Editing a minibinder against an EthD domain-containing protein

The starting design is a 63-residue minibinder that lays two helices and their connecting loop against an EthD domain-containing protein from Hyphomicrobiales. Every structure and binding outcome here is a computed prediction, not a measurement.

Target sequence: MIKITYTVFPRVDLDYRTAMRLWMEDHGALVVRHAESLRLVRYVQTPRGVFAAVEAAMARSRSIDPPHPLGLAELYWNSREELDFSFTDPVARNAYRELLEDEKRFAEWKLSSPWIGEERVVIGAEAR

Starting design: VKLTPEEEEELEELEDEYWAFEGRHNKRYLDRKRNPGVGGSSAEERDSIAEKFIEFSRRVRRR

Predicted complex (target, then binder):
Amino acid sequence: MIKITYTVFPRVDLDYRTAMRLWMEDHGALVVRHAESLRLVRYVQTPRGVFAAVEAAMARSRSIDPPHPLGLAELYWNSREELDFSFTDPVARNAYRELLEDEKRFAEWKLSSPWIGEERVVIGAEAR
Amino acid sequence: VKLTPEEEEELEELEDEYWAFEGRHNKRYLDRKRNPGVGGSSAEERDSIAEKFIEFSRRVRRR
Repeated sequence: MIKITYTVFPRVDLDYRTAMRLWMEDHGALVVRHAESLRLVRYVQTPRGVFAAVEAAMARSRSIDPPHPLGLAELYWNSREELDFSFTDPVARNAYRELLEDEKRFAEWKLSSPWIGEERVVIGAEAR
Repeated sequence: VKLTPEEEEELEELEDEYWAFEGRHNKRYLDRKRNPGVGGSSAEERDSIAEKFIEFSRRVRRR
């Protein structure tokens, strides 16, 4: 399977918990409504939890001070062809427009980063 | 494992402080990216908040 991985950051003018709710609840429901027209087969949100001490230690060990996201969104298609369909089909393109409009409510696009790839399973489930 | 009602309230306040810091940090980061002339790191404030969580956990475990 191929996926879009999207590190989602909150708007800097919003309360973090408000941005988290808008992303998880409202935006999540919107993705579900459009899943069929986009041909999505799996959608996963990994919201950031509170791990202040461990994350501070990781930042110190690397001498970094990065911005922190709301979490990670992962959108899955069965194939490259199905992903390509989602970017070309008029109904699917309208679904993307609605998703982008909704993102303006909570997302800091200047910090957020989407990319595309396939999972390479090193430990865990079967190698299919 | 089980927190008292007072401990639950304290944890909620710590988490509120943590999320408020995270918002300030992202704003500072974005501002510094556009105007790099002045810049304090958020690392000291981050470590201070992290220490509060460490101290809270120690108190809970001691009882």

The binder's first helix runs from target Val50 and Tyr16 past target His68 to target Leu111. Its loop meets target Asp65, and its second helix rests on target Ala52, Ala53 and Arg60. Below, target residues are marked as such, and all others belong to the binder.

The first step edits Ala50 to Val and Phe53 to Glu in the second helix. Both old residues touch target Ala52, and Phe53 also touches target Val50. With these edits, predicted binding appears essentially unaffected. Val50 adds target Ala53, while Glu53 hydrogen-bonds to the backbone of target Ala52 and Ala53, perhaps offsetting the lost ring. The starting design remains the current lead.

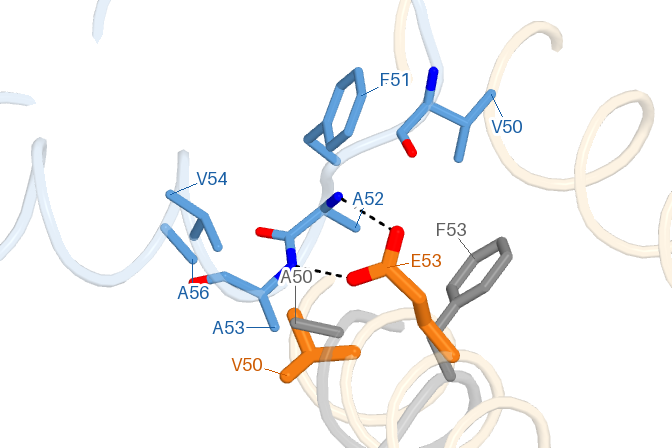
Ala50 to Val and Phe53 to Glu near target Val50, Ala52 and Ala53, with old side chains gray, new ones orange and target residues blue. Throughout, dashed lines are the polar contacts of just the one model drawn; the text follows the consensus of the predictions, so the two can differ.

Next comes Trp19 to Tyr, where the first helix lies against target Tyr16, Gly49 and Val50. When this edit is modeled, the complex is stabilized. Tyrosine trades target Gly49 for target Arg17, suggesting that the smaller ring fits this patch better. This becomes the current lead.

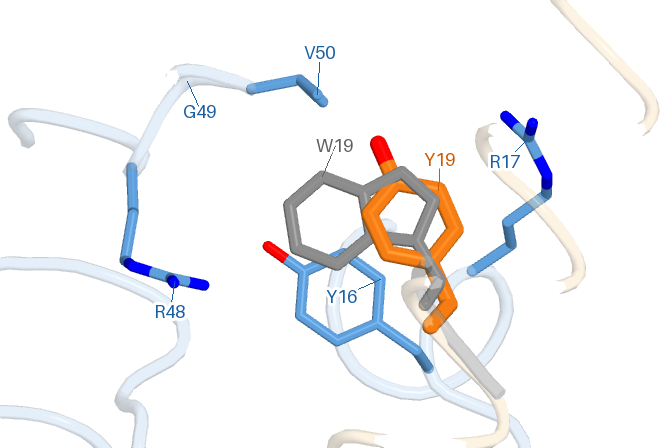
Trp19 to Tyr beside target Tyr16, Arg17 and Val50.

Glu15 to Lys and Asp47 to Ser replace acids that form salt bridges with target Arg17 and Arg60, respectively. The variant is predicted to bind about as well as the current lead and is not kept. Both bridges vanish, but Glu12 takes over at target Arg17, which may cushion the loss.

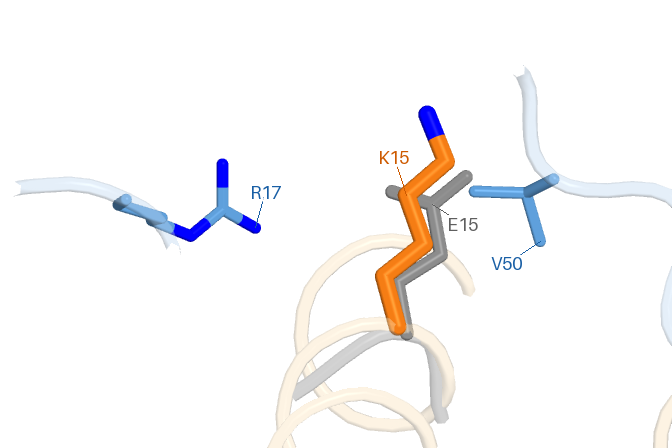
Glu15 to Lys beside target Arg17 and Val50.

Tyr29 to Ala and Leu30 to His alter the first helix's far end. Both old residues touch target Leu111, with Tyr29 also on target Pro67 and Leu30 on target Val12 and Glu108. The predicted grip loosens greatly, and no reliable bound arrangement emerges. Lost hydrophobic packing is a plausible cause, though neither edit can be singled out.

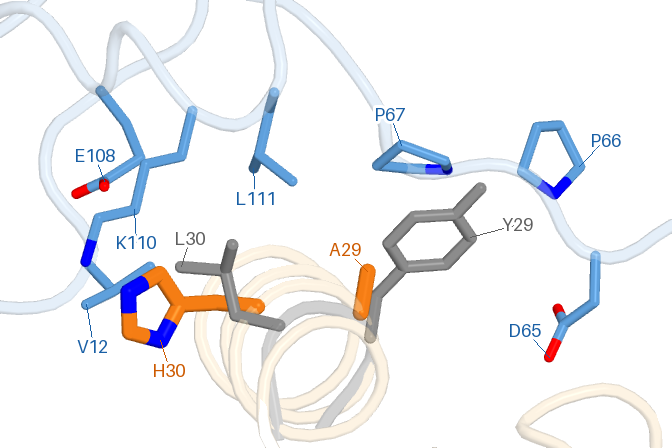
Tyr29 to Ala and Leu30 to His near target Val12, Pro67 and Leu111.

The next step pairs Tyr19 to Leu with Ala50 to Lys. Tyr19 touches target Tyr16, Arg17 and Val50, and Ala50 now touches target Ala53. Predicted binding appears diminished. Leu19 misses target Val50, and Lys50 brings positive charge near target Arg60, so either could be responsible.

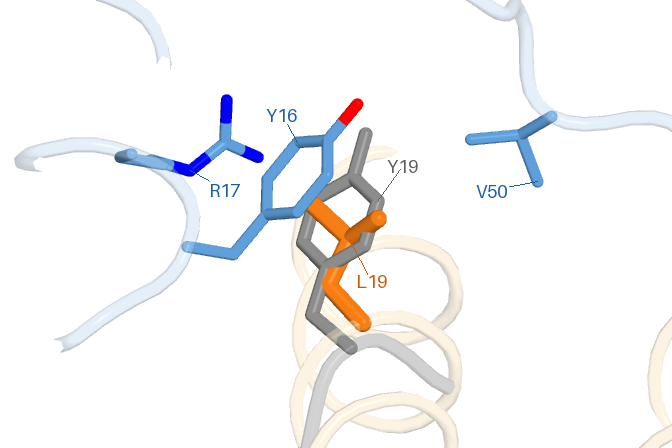
Tyr19 to Leu beside target Tyr16, Arg17 and Val50.

Ala43 to Leu enlarges a second-helix residue that just grazes target Asp65. The modeled complex is about as stable as before, and the edit is dropped. Leucine rests against that aspartate, but the Ser42 backbone loses its hydrogen bond there, possibly an even trade.

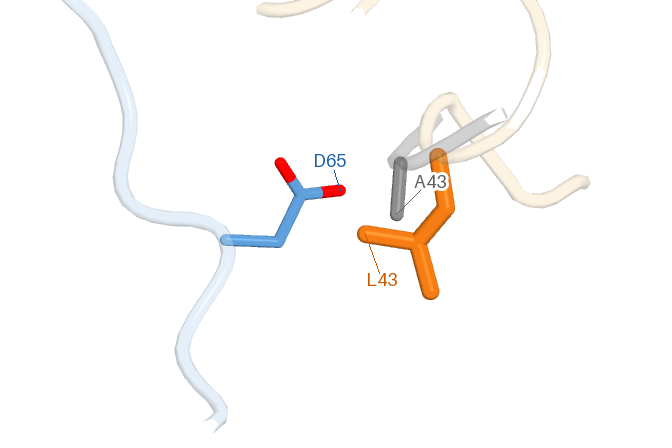
Ala43 to Leu beside target Asp65.

Glu22 to Phe and His25 to Gln change the middle of the interface. Glu22 pairs with target Arg48 and hydrogen-bonds to target His68, while His25 lies along the target loop from Asp65 to His68. The variant is a better predicted binder and becomes the current lead. Phe22 nestles against target Tyr16, Arg48 and His68, and Gln25 keeps the backbone hydrogen bonds while adding one to target Asp65. Those rings and arginine's flat charged group may suit an aromatic partner, although both edits could contribute.

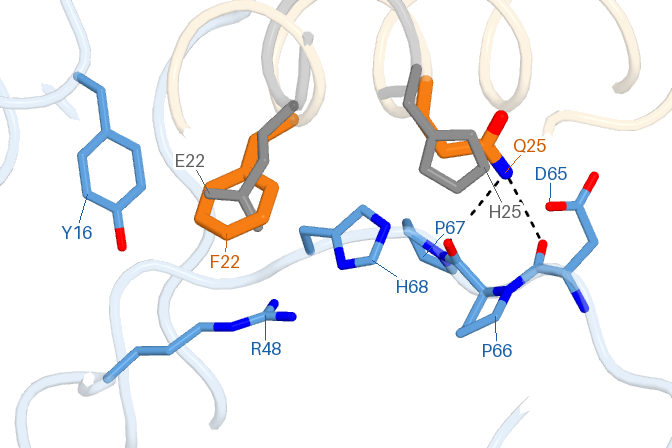
Glu22 to Phe and His25 to Gln among target Tyr16, Arg48, Asp65 and His68.

The binder is next altered by Asn26 to Leu and Arg46 to Trp. Asn26 hydrogen-bonds to the backbone of target His68, and Arg46 lies on target Ala56 and Ala59. The predicted grip weakens sharply, leaving no trustworthy pose to inspect. Leucine's side chain cannot make that hydrogen bond and tryptophan may crowd the target helix, but the cause is unresolved.

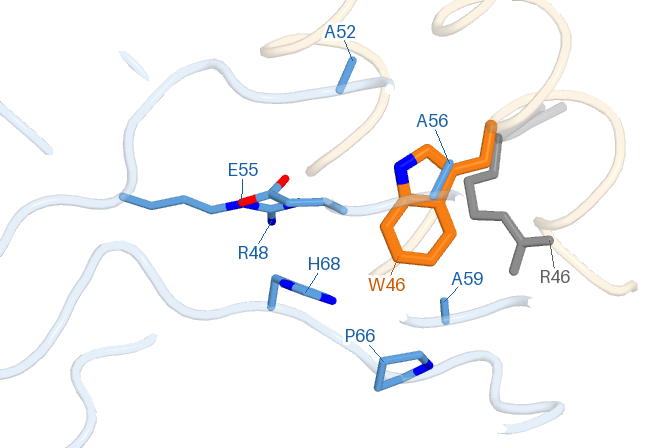
Arg46 to Trp near target Glu55, Ala56 and Ala59.

Leu30 to Gln and Ala50 to Arg follow. Leu30 touches target Val12, Glu108 and Leu111, and Ala50 touches target Ala52. Predicted binding appears greatly diminished. Gln30 hydrogen-bonds to target Glu108 but leaves target Val12, while Arg50 shifts to target Ala56. Polar groups may be poorly suited to one or both packing sites.

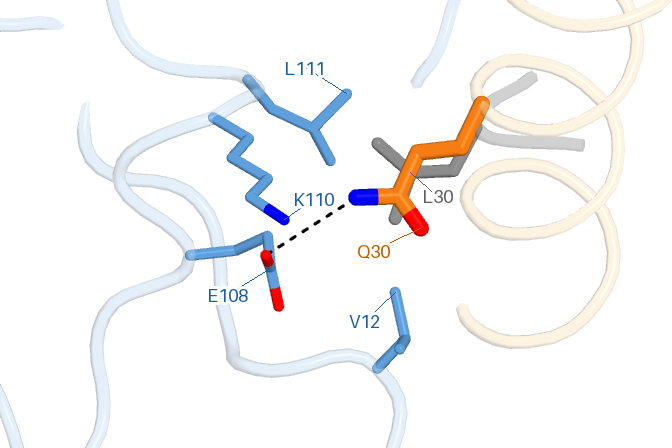
Leu30 to Gln beside target Val12, Glu108 and Leu111.

Ser41 to Gly removes a loop side chain that only brushes target Asp65. When it is modeled, the complex is destabilized. Gly41 makes no lasting contact, and target Asp65 loses its links to Arg32 and the Ser42 backbone. Glycine may leave the loop too flexible.

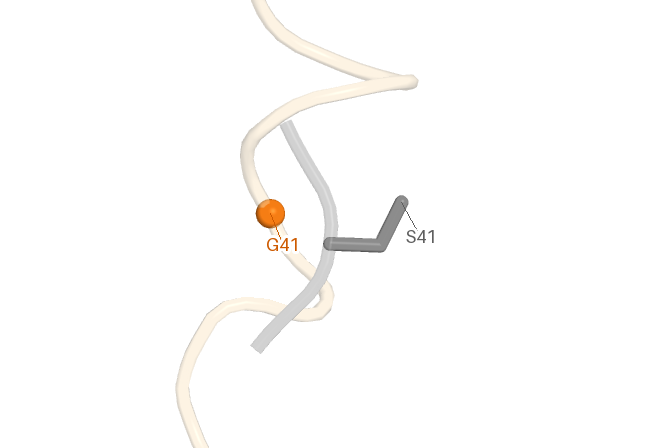
Ser41 to Gly, with the old binder laid onto the new pose and no target residue close enough to draw.

Glu6 to Ala changes an early first-helix residue with no regular target partner. The variant is predicted to bind about as well as the current lead, which stays. Alanine also sits clear of the target, the likely reason little changes.

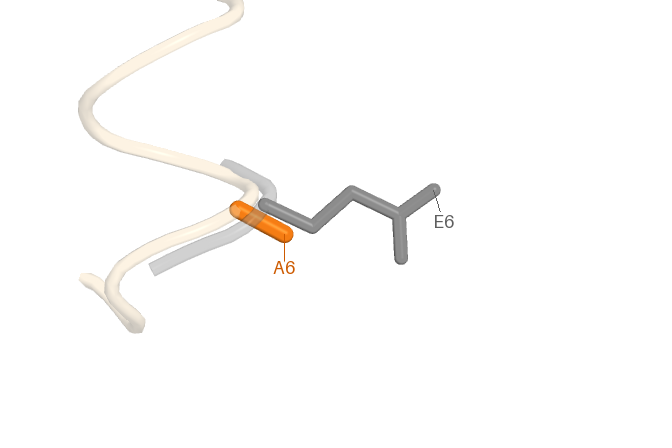
Glu6 to Ala, with no target residue close enough to draw.

Tyr29 to His swaps the ring lying on target Pro67 and Leu111. The predicted grip loosens. Histidine touches target Pro66 and Pro67 and hydrogen-bonds to the backbone of target Asp65, but Asn26, Lys27 and Lys33 lose contacts. A smaller, more polar ring may seat this end of the helix less well.

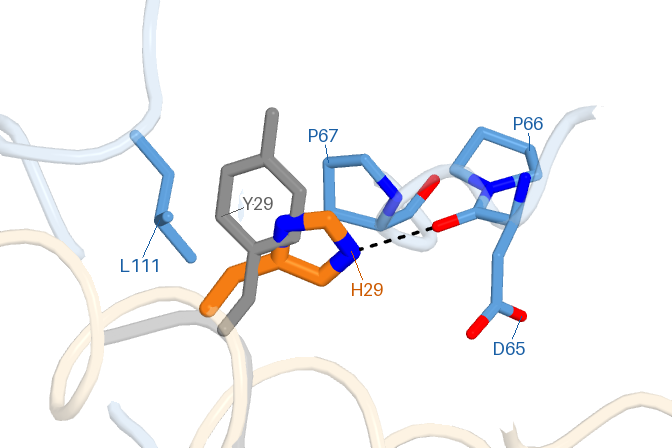
Tyr29 to His near target Asp65, Pro66, Pro67 and Leu111.

Arg32 to Asn and Asp47 to Thr replace the salt-bridge partners of target Asp65 and Arg60, respectively. Predicted binding appears diminished. Both bridges go, and Lys27 and Leu30 slip off target Val12. Since each bridge disappears in an earlier step without a net cost, their individual loss does not readily explain this result.

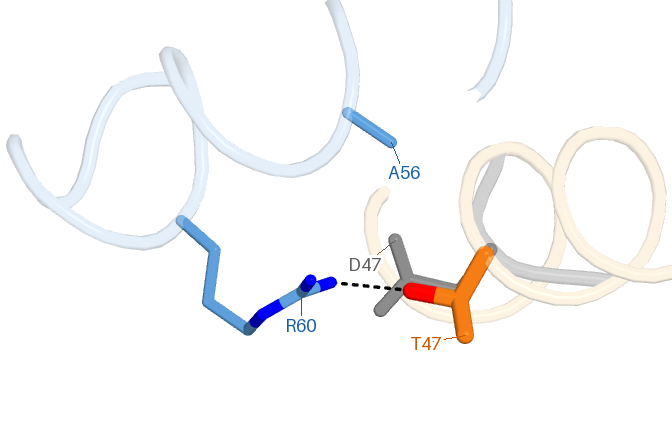
Asp47 to Thr near target Ala56 and Arg60.

Phe22 to His changes the ring set against target Tyr16, Arg48 and His68. The modeled complex is destabilized. Histidine retains only target His68, which supports the idea that phenylalanine's broader nonpolar face matters here.

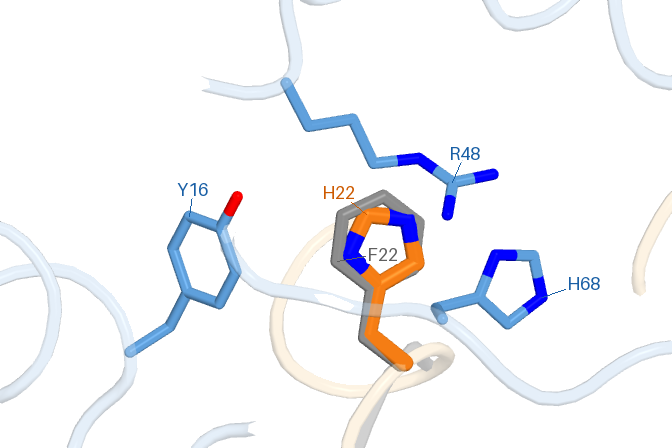
Phe22 to His among target Tyr16, Arg48 and His68.

Gly23 to Met and Gly40 to Thr add side chains to the first helix and the loop. Gly23 has no stable contact, and Gly40 skims target Asp65. The variant is a better predicted binder and becomes the current lead. Met23 reaches target Pro10, Val12 and Tyr16, Thr40 stays at the margin, and Tyr29 shifts from target Leu111 toward target Asp65. Methionine's new packing is an appealing explanation, but replacing either glycine could also steady the backbone.

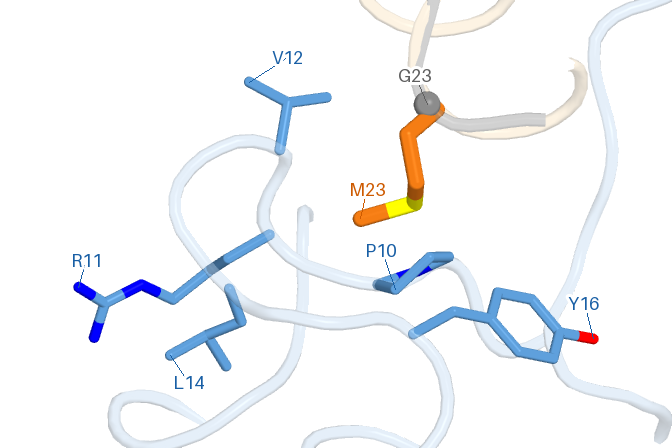
Gly23 to Met near target Pro10, Val12 and Tyr16.

Ala50 to Tyr puts a ring where a methyl group meets target Ala52. The predicted grip loosens. Tyrosine lies on target Ala53 and Ala56, and Ile54 loses its contact with the former, suggesting that bulk here disturbs a close fit between helices.

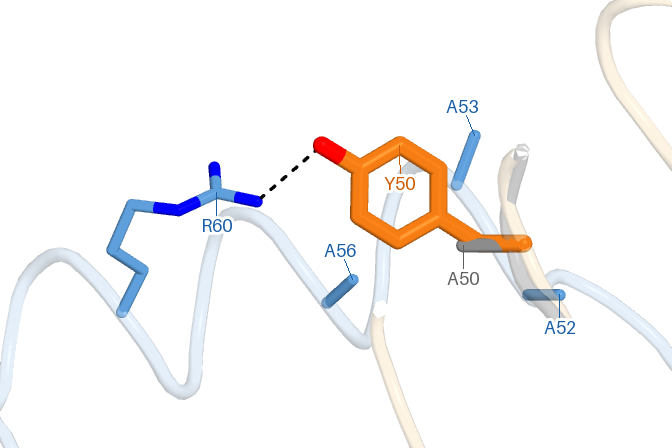
Ala50 to Tyr beside target Ala52, Ala53 and Ala56.

Lys27 to Leu comes with Ser42 to Gly. Lys27 touches target Val12, and Ser42 hydrogen-bonds to target Asp65 through both backbone and side chain. Predicted binding appears diminished. Leu27 keeps its partner, but target Asp65 loses its bonds to the serine hydroxyl, Ala43 and Arg46. That points toward the loop edit without isolating it.

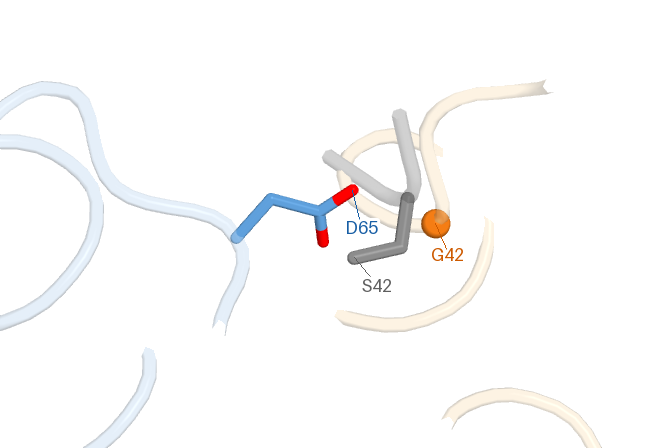
Ser42 to Gly beside target Asp65.

The best design overall carries Trp19 to Tyr, Glu22 to Phe, Gly23 to Met, His25 to Gln and Gly40 to Thr. It is predicted to bind far better than the start, with a confidently modeled interface.

Final design: VKLTPEEEEELEELEDEYYAFFMRQNKRYLDRKRNPGVGTSSAEERDSIAEKFIEFSRRVRRR

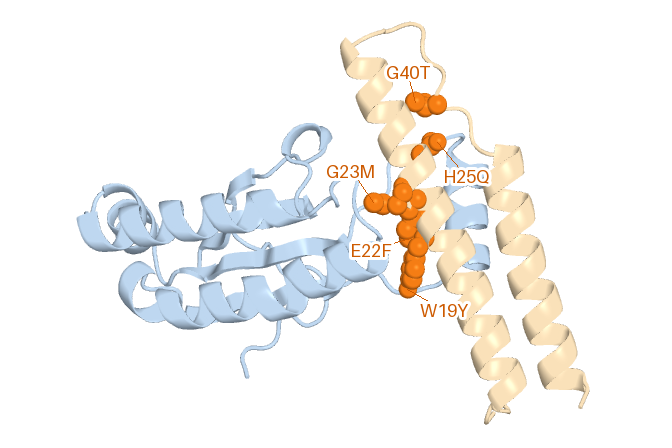
The whole final complex, with the target pale blue, the binder pale orange and side chains that differ from the start as orange spheres.

For this target, the predictions favor an aromatic and hydrophobic face along the first helix. Single edits support tyrosine over tryptophan at binder position 19, phenylalanine over histidine at 22, and tyrosine over histidine at 29. Paired edits give less direct support to Met23 and Leu30 around target Val12, and to the amides Gln25 and Asn26, which hydrogen-bond to the target loop's backbone.

They also favor serines at binder positions 41 and 42, near target Asp65, and a small residue at 50, facing target Ala52. The changes to avoid are glycine in place of those serines, bulk at 50 and, more tentatively, polar residues at 30. Individual salt bridges at the rim appear more negotiable than the central packing.